# Reading an antibody interface on phosphoribosyl-AMP cyclohydrolase

Target, bacterial phosphoribosyl-AMP cyclohydrolase: MDEQRDTTDRFLPRFDAAGLVTAIVVDADTQALLMVAHMNADAIEATRATGQAHFWSRSRSALWRKGETSGNGLTLVEMRVDCDQDALLLRVKPAGPACHTGRRSCFYRRVEADGGLTFLADDAQG

Starting binder, an antibody Fv given as VH and VL: VH: EVQLVESGAEVKKPGASVKVSCKASGYTLRSLVLTWVRQAPGQGLEWMGWILLSNGDTNYAQRLQGRVTMTTDTSTSTAYMELRSLRSDDTAVYYCARLVPLPYSSISKYFAPWGQGTLVTVSS VL: DIQMTQSPSSLSASVGDRVTITCRASQSVRNFLNWYQQKPGKAPKLLISAASSLASGVPSRFSGSGSGTDFTLTISSLQPDDFATYYCQQVSSQPWTFGQGTKLEIK

Here is the predicted structure of the unmutated complex.
Amino acid sequence: MDEQRDTTDRFLPRFDAAGLVTAIVVDADTQALLMVAHMNADAIEATRATGQAHFWSRSRSALWRKGETSGNGLTLVEMRVDCDQDALLLRVKPAGPACHTGRRSCFYRRVEADGGLTFLADDAQG
Amino acid sequence: EVQLVESGAEVKKPGASVKVSCKASGYTLRSLVLTWVRQAPGQGLEWMGWILLSNGDTNYAQRLQGRVTMTTDTSTSTAYMELRSLRSDDTAVYYCARLVPLPYSSISKYFAPWGQGTLVTVSS
Amino acid sequence: DIQMTQSPSSLSASVGDRVTITCRASQSVRNFLNWYQQKPGKAPKLLISAASSLASGVPSRFSGSGSGTDFTLTISSLQPDDFATYYCQQVSSQPWTFGQGTKLEIK
């Protein structure tokens, strides 16, 4: 057994073949799911150093965070790791809408049985 | 092993701008974050903001928003802090420091090492 | 902003004395508190992180304790090298703020 990631008290993220882990972002106060993104080792380090959530963009090959231009981001309250350490839960205080569409969550539409999408009211998003 | 060396002392008049450099060496991190702190003579320490060296991403203390700009030159591993519209109460030693997360902690962090400091004097 | 208040502002002590410096936060910072030492003309130097974790190379006569709003830096037996100004810093919430400092002088 190479490593016992589910029994250790050490933070040992298990990156995929592209060097990424899934990052699940929730509002620390409301528990609303805000967005899902990806982090590499550099994004994790920058997030921990700055207290602002940073992510990795495959298409841009660059670190990024919400609010890069506005100065308002996702303030980290707590970072948790799943059992085999291949996904992260970021509990954050958002300074504004977490989605680029201006909505509080990127999960603002329900998939219906007929395959259509229904937009959710603000308080039902996430 | 990270070392931070700042530019030399400056004397400026009110209304001018100053740009202090901080050259980092002894590192290979794409995630290196530098922070700026100033100290007026005989006074305490005031945090000014941080910059991620790899992409130039910044976050400024609210009190300084609109007057401060931090930039990077990745080819020389150098960060810059520019403070505009100087006033006499901007007279201070300006430090850069590395912002370091603690191992095994998602939140805890500290500033080490520090540059040697750059005295900026603003007088008429 | 979280205000950090140190006490005392200054004190005089002799080599060999036990010294205690306190730091109070205006709201809880949990254990996200650092201590720095600064000598005249020099940059601050990290002593303690996370309220109680001694930084590499710092002598064991330095210790930190506390959580929440009340924190203490203790020097168990002063040495000549310890006469300096000491700062606490919270890193719980931006802006990351420092205490006003405590100057420790030779008696």

Residues were numbered sequentially along each chain, so antibody numbers may differ from standard schemes. Every structure here was computed, and every effect reported rests on an interface score from a structure prediction model, not on a measurement.

The site centered on a target helix carrying D42, E45, A46, R48, A49 and T50. It mixed acids, one base and small side chains. Beside it lay the nonpolar L63, L76 and M79, and a polar edge with Q52, H54, R65 and E68.

VH did most of the work in the starting model. R30 in CDR-H1 paired with D42. In CDR-H2, W50 lay across T50, Q52, H54 and R65, while D57 bridged to R65 and hydrogen-bonded to H54. CDR-H3 ran along the helix. VL added Q94 and W96, both at T50.

Each variant below was built on the template, meaning the best design so far, and compared with it.

## 1. VH L99→F / S105→D / S106→N

It was through L99→F, S105→D and S106→N that the binder was modified, and its predicted affinity for the target fell far. All three positions were in CDR-H3. In the template, L99 packed against A49, the backbone of S105 hydrogen-bonded to R48, and S106 rested on M79. The variant gave no pose that could be trusted, so its new contacts were unknown. The larger F99 may have crowded the helix at A49, but the three substitutions were not separated. The template stayed as it was.

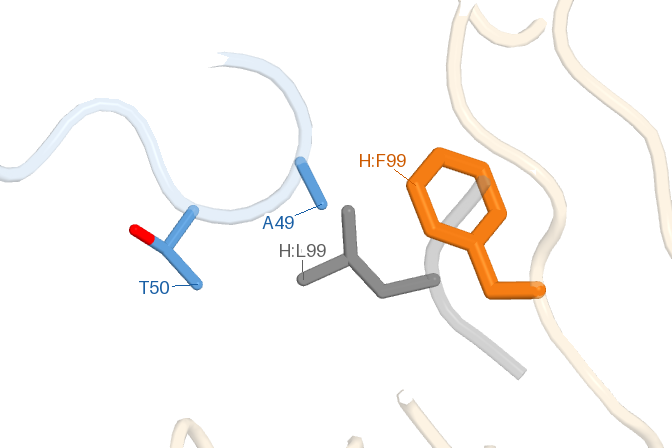
VH L99→F in close-up, with the old side chain in gray, the new one in orange and target residues A49 and T50 in blue. The close-ups each come from a single predicted structure, whose polar contacts are dashed; a bond that most other predictions lack is treated as absent in the text.

## 2. VH S31→D

Bottom line on S31→D: much poorer predicted binding. S31, in CDR-H1, was a small residue lying against D42 and E45 of the target. No reliable pose came back for D31. Because this was a single substitution, the predicted loss belonged to it alone. A likely reason is charge: D31 brought a third acid up to two target acids. The template was unchanged.

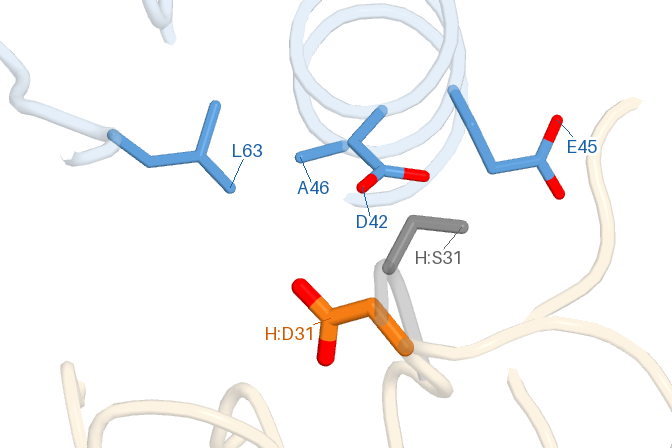
VH S31→D beside target residues D42, E45, A46 and L63.

## 3. VH D57→P / N59→E / R98→K

Consider D57→P, N59→E and R98→K, which together were predicted to worsen binding greatly. D57, in CDR-H2, had held a salt bridge and packing with R65 and a hydrogen bond to H54, despite sitting near the like-charged E68. N59 only grazed R65, and R98 in CDR-H3 came no closer than the fringe of E45. The model could not place the variant with confidence. P57 had no charge to offer R65, which probably hurt, though the other two changes may have contributed. The template was kept.

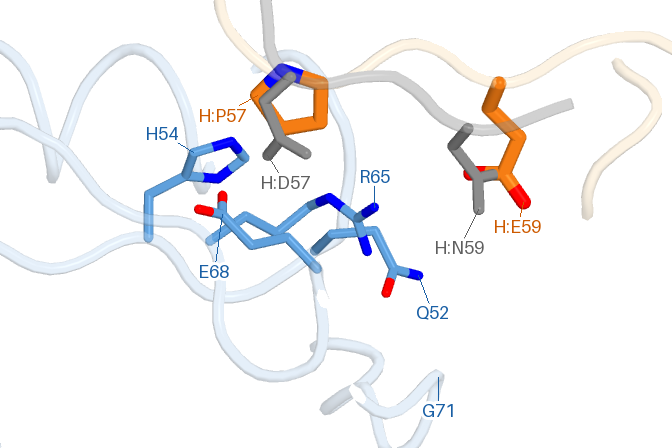
VH D57→P and N59→E near target residues Q52, H54, R65, E68 and G71.

## 4. VH T58→V / L102→F / Y104→F

T58→V, L102→F and Y104→F: a worse binder, by prediction. The drop was plain rather than drastic. In the template, the backbones of T58 (CDR-H2) and L102 (CDR-H3) hydrogen-bonded to R65 and R48 respectively, and Y104 packed on R10. None of these contacts could be followed into the variant, whose pose was too uncertain. The extra bulk of F102 near the helix is one possible cause, but the contacts did not settle it. The design to beat was still the starting one.

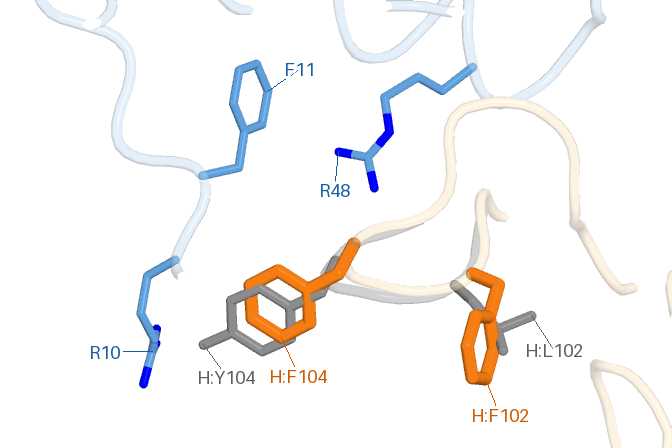
VH Y104→F and L102→F near target residues R10, F11 and R48.

## 5. VH D57→E / T58→K

D57→E and T58→K on the binder: predicted binding far down vs. the template. Both residues sat in CDR-H2 facing R65, D57 through its salt bridge and T58 through a backbone hydrogen bond. E57 kept the negative charge on a longer side chain, while K58 introduced a positive one. No dependable pose emerged. K58 probably repelled R65, although the longer acid at 57 may also have fitted poorly. Neither substitution was carried forward.

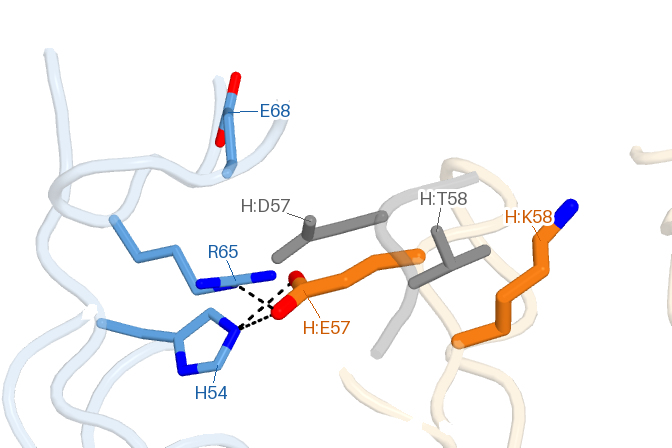
VH D57→E and T58→K facing target residues H54, R65 and E68.

## 6. VH D57→S / P101→E / K109→S

D57→S, P101→E and K109→S in the binder, when compared with the template, produced much looser predicted binding. D57 had supplied the charged contact with R65. P101, in CDR-H3, packed on E45, R48 and A49, and K109 packed on A49. The variant's own contacts could not be read, for want of a confident pose. S57 was too short and uncharged to replace the salt bridge, a plausible part of the loss. P101 and K109 changed at the same time, so the blame stayed shared. The template did not move.

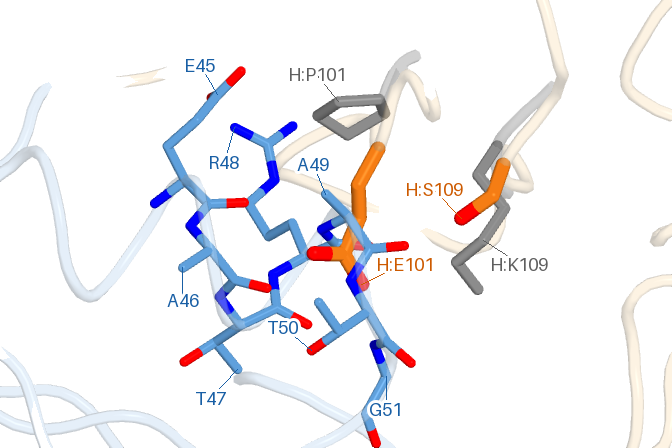
VH P101→E and K109→S, with the variant laid onto the earlier design's pose, near target residues E45, A46, T47, R48, A49, T50 and G51.

## 7. VH V33→Q / T58→Y / S106→I

It was through V33→Q, T58→Y and S106→I that the binder was next modified, and its predicted affinity fell far. V33, in CDR-H1, packed on T50; T58 offered its backbone to R65; S106 sat against M79. The modelled placement was again too doubtful to show what replaced them. I106 might have been expected to suit the nonpolar M79, so that pairing gave no explanation. Q33 put a polar group where a nonpolar one had packed, which may have cost something. The template held.

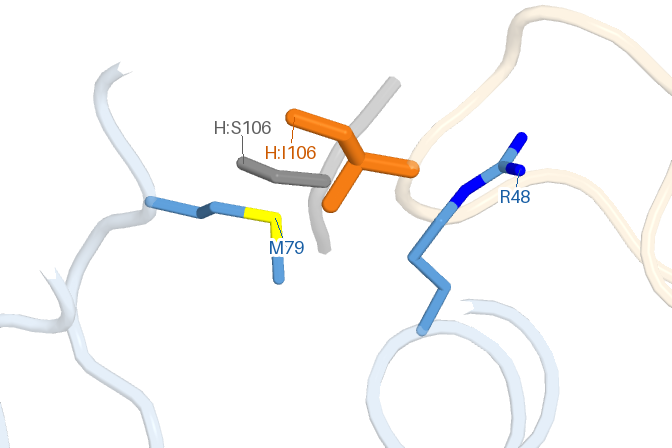
VH S106→I near target residues R48 and M79.

## 8. VH W50→Y / P101→A

Bottom line on W50→Y and P101→A: much poorer predicted binding. W50, in CDR-H2, had the broadest reach in the template, touching T50, Q52, H54 and R65. P101 covered E45, R48 and A49 from CDR-H3. Both replacements were smaller, and the prediction settled on no clear pose. Lost contact area is the likeliest reason, but the two positions could not be told apart. Both original residues remained in the template.

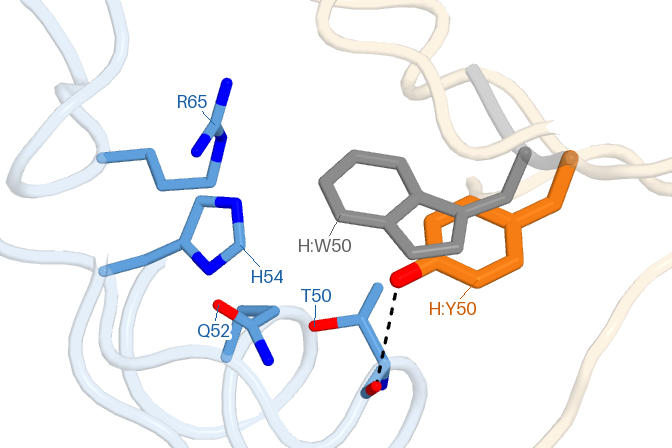
VH W50→Y near target residues T50, Q52, H54 and R65.

## 9. VH S31→Y

Consider S31→Y, which was predicted to worsen binding greatly. This substitution returned to the CDR-H1 position beside D42 and E45, this time with a large aromatic ring and no added charge. Once more the variant lacked a believable pose. With nothing else altered, the effect belonged to Y31, and its size was the probable problem in a spot that S31 had filled snugly. The template kept S31.

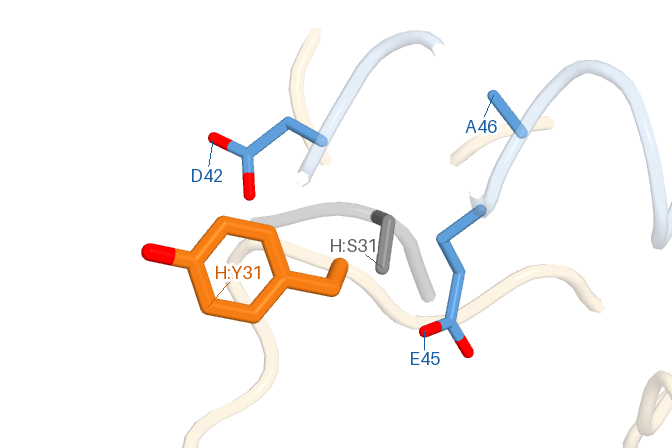
VH S31→Y beside target residues D42, E45 and A46.

## 10. VH I107→T

I107→T: no real change in predicted binding. In CDR-H3, I107 had packed on L76. T107, smaller and more polar, gave up that contact and only brushed R48 and V77. The salt bridge between R30 and D42 also disappeared from the model. Two contacts went missing without a clear penalty, which the contact picture did not explain. With no gain to keep, I107 stayed in the template.

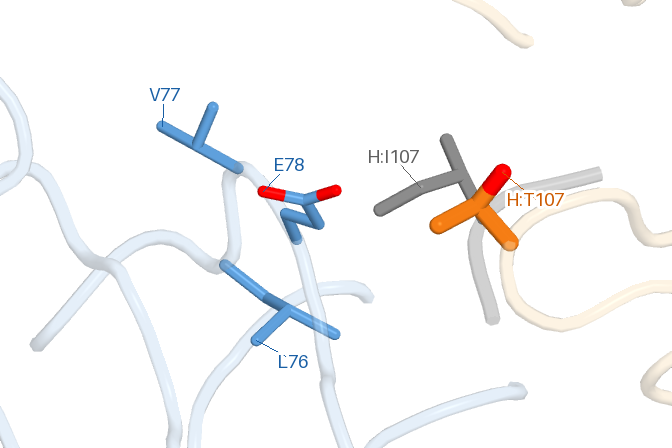
VH I107→T near target residues L76, V77 and E78.

## 11. VH R30→D / P101→R / L102→Y

R30→D, P101→R and L102→Y on the binder: predicted binding far down vs. the template. R30 had paired with D42 from CDR-H1. In CDR-H3, P101 packed along the helix and the backbone of L102 hydrogen-bonded to R48. No pose was firm enough to show new contacts. D30 reversed the charge facing D42, turning attraction into likely repulsion. The other two substitutions could have added to the damage. None was kept.

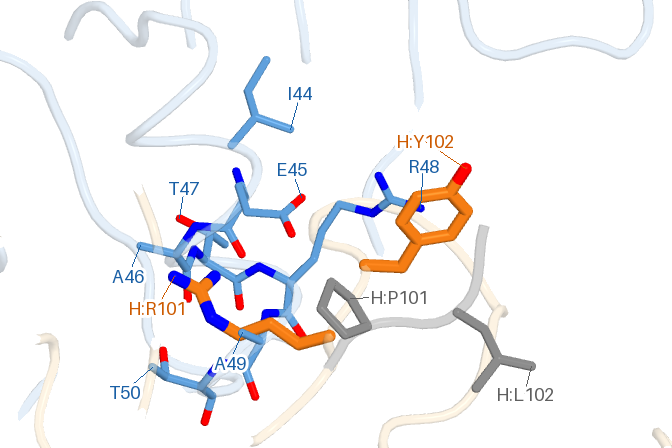
VH P101→R and L102→Y, with the variant laid onto the earlier design's pose, near target residues I44, E45, A46, T47, R48, A49 and T50.

## 12. VH S31→A / N55→Y / L102→S

S31→A, N55→Y and L102→S in the binder, when compared with the template, produced tighter predicted binding. A31 still packed on D42 and E45, and S102 kept the backbone hydrogen bond to R48. The visible change was in CDR-H2. N55 had made one hydrogen bond to the backbone of L63, whereas Y55 hydrogen-bonded to D42 and packed on D42, W56 and L63. L29 also gained packing on E45, while R30 lost its packing on D42. An aromatic ring with a polar end probably suited this mixed patch, but the gain was not isolated to Y55. All three substitutions entered the template.

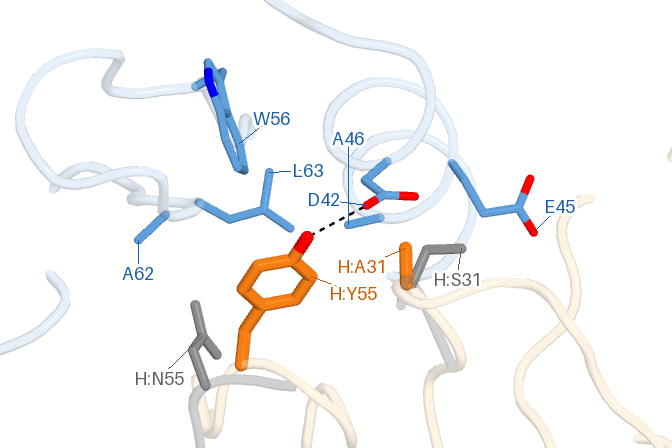
VH S31→A and N55→Y near target residues D42, E45, A46, W56, A62 and L63.

## 13. VH L52→W

It was through L52→W that the new template was modified, and its predicted affinity fell far. L52, in CDR-H2, now packed on A46. W52 kept the nonpolar character but was much bulkier, and the model found no convincing pose for it. As the only substitution, it accounted for the loss, with crowding the likely cause. L52 stayed in place.

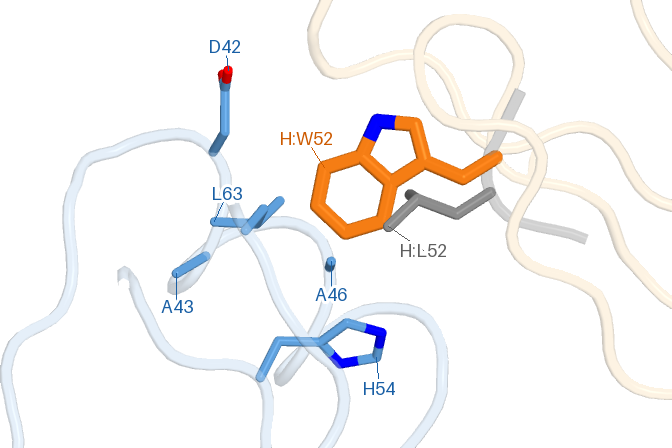
VH L52→W near target residues D42, A43, A46, H54 and L63.

## 14. VH L52→I

Bottom line on L52→I: improved predicted binding. At the same CDR-H2 position, I52 exchanged the packing on A46 for packing on H54 and L63. Leucine and isoleucine are equal in size and both nonpolar, so the benefit probably came from side-chain shape. This result stood on a single substitution. I52 joined the template.

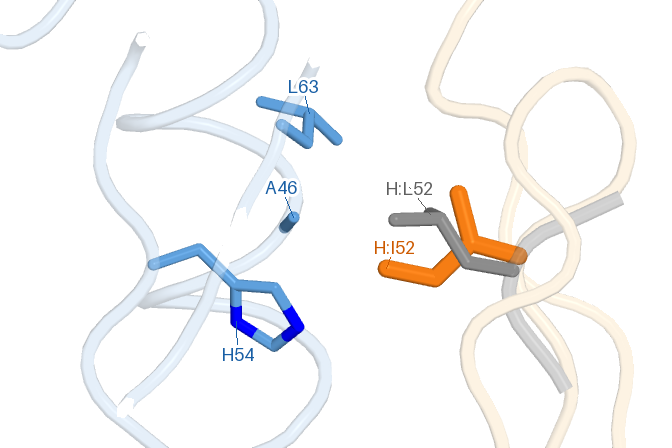
VH L52→I near target residues A46, H54 and L63.

## 15. VH L29→P / V33→L

Consider L29→P and V33→L, which were together predicted to worsen binding. In CDR-H1, L29 had packed on E45, and P29 held no lasting contact with the target. V33 had packed on A49 and T50; L33 moved to E45, A46 and A49. R30 regained its packing and salt bridge with D42, yet A31 lost E45 and I52 lost L63. The larger L33 may have disturbed its neighbors, though P29 could equally have been responsible. The template kept L29 and V33.

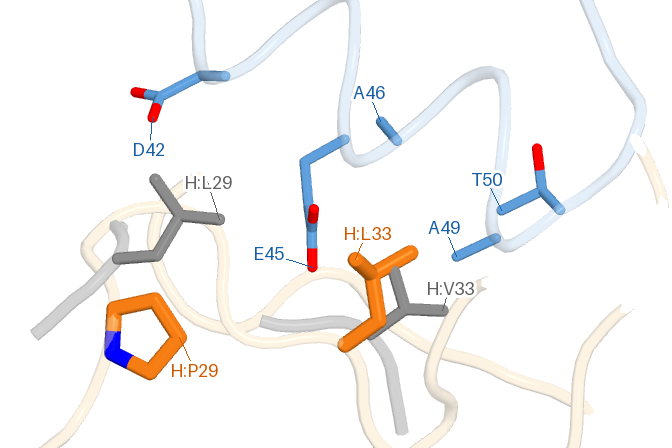
VH V33→L and L29→P near target residues D42, E45, A46, A49 and T50.

## 16. VH L29→S / S105→D

L29→S and S105→D: a better binder, by prediction. In CDR-H1, L29 had set a nonpolar side chain against the acidic E45, and S29 hydrogen-bonded to it instead. In CDR-H3, D105 kept the backbone hydrogen bond to R48. I52 lost its packing on L63, and P101 its packing on E45. A polar partner for E45 is a reasonable explanation, but D105 also placed an acid near R48, and the two effects were not separated. Both substitutions were carried forward.

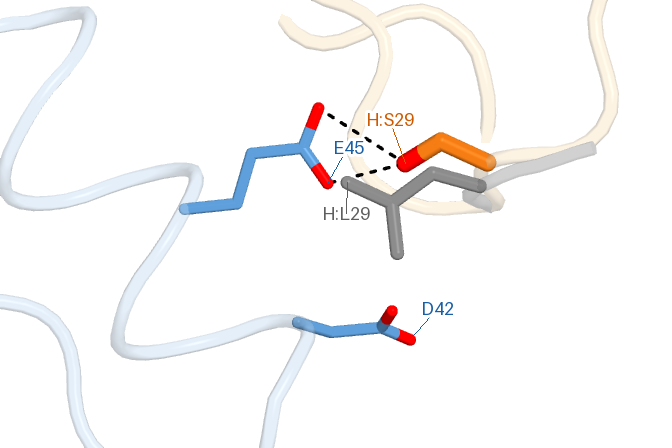
VH L29→S near target residues D42 and E45.

## 17. VH L99→R / S106→K

L99→R and S106→K on the binder: predicted binding far down vs. the template. In CDR-H3, L99 packed on A49, while S106 packed on M79 and hydrogen-bonded to its backbone. The variant had no pose worth interpreting. Both replacements were long and positively charged, a probable mismatch for the small A49 and the nonpolar M79. Neither was kept, and their separate shares were unknown.

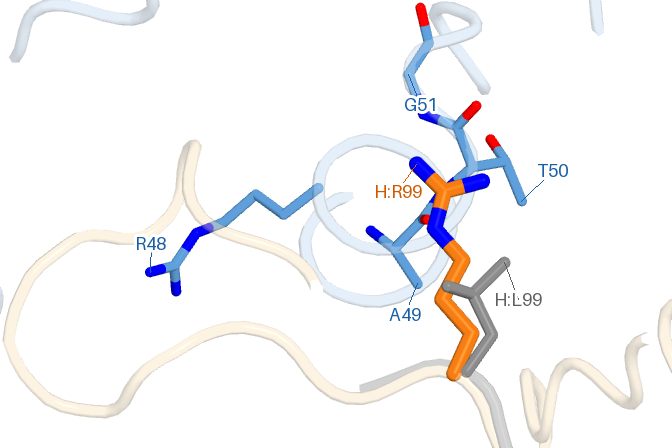
VH L99→R, with the variant laid onto the earlier design's pose, near target residues R48, A49, T50 and G51.

## The final design

The best design overall was the template from variant 16, carrying L29→S, S31→A, L52→I, N55→Y, L102→S and S105→D, all in VH. It was predicted to bind far better than the start, with moderate confidence in the modelled interface.

Final binder, VH and VL: VH: EVQLVESGAEVKKPGASVKVSCKASGYTSRALVLTWVRQAPGQGLEWMGWIILSYGDTNYAQRLQGRVTMTTDTSTSTAYMELRSLRSDDTAVYYCARLVPSPYDSISKYFAPWGQGTLVTVSS VL: DIQMTQSPSSLSASVGDRVTITCRASQSVRNFLNWYQQKPGKAPKLLISAASSLASGVPSRFSGSGSGTDFTLTISSLQPDDFATYYCQQVSSQPWTFGQGTKLEIK

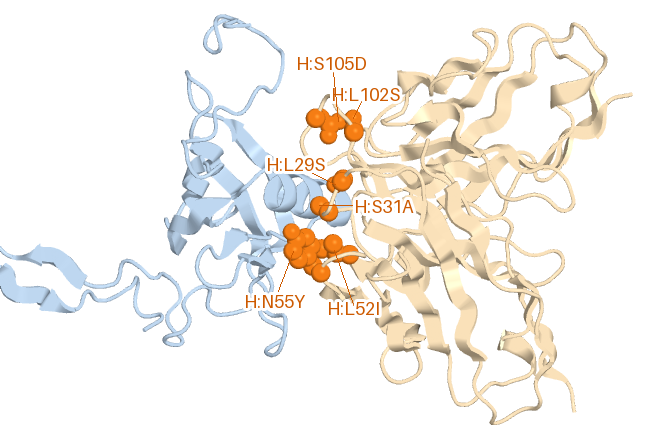
The whole final complex, with the target in pale blue, the binder in pale orange and the side chains that differ from the start as orange spheres.

## What this target wants from a binder

The predictions favored a VH surface matched closely to the helix and its polar edge. At CDR-H1, position 31 wanted a small, uncharged residue: D31 and Y31 each failed alone, while A31 was accepted within a winning set. S29 and R30 suited the acids E45 and D42.

In CDR-H2, position 52 favored a nonpolar side chain of moderate size, with isoleucine ahead of leucine and tryptophan far behind. Y55 looked valuable for joining D42 to the nonpolar L63, though it arrived with other changes. D57 was best left alone beside R65 and H54, since proline, glutamate and serine all appeared in losing variants. W50 likewise appeared worth keeping. These last two lessons rest on combined substitutions.

In CDR-H3, small or compact residues seemed to fit best along the helix. L99, P101 and S106 were never replaced successfully, but never tested alone either. S102 and D105 were compatible with backbone hydrogen bonds to R48, and position 107 tolerated change.

What the predictions warned against was extra acid near D42 and E45, bulk at positions 31 and 52, and, less certainly, long charged side chains against A49 and M79.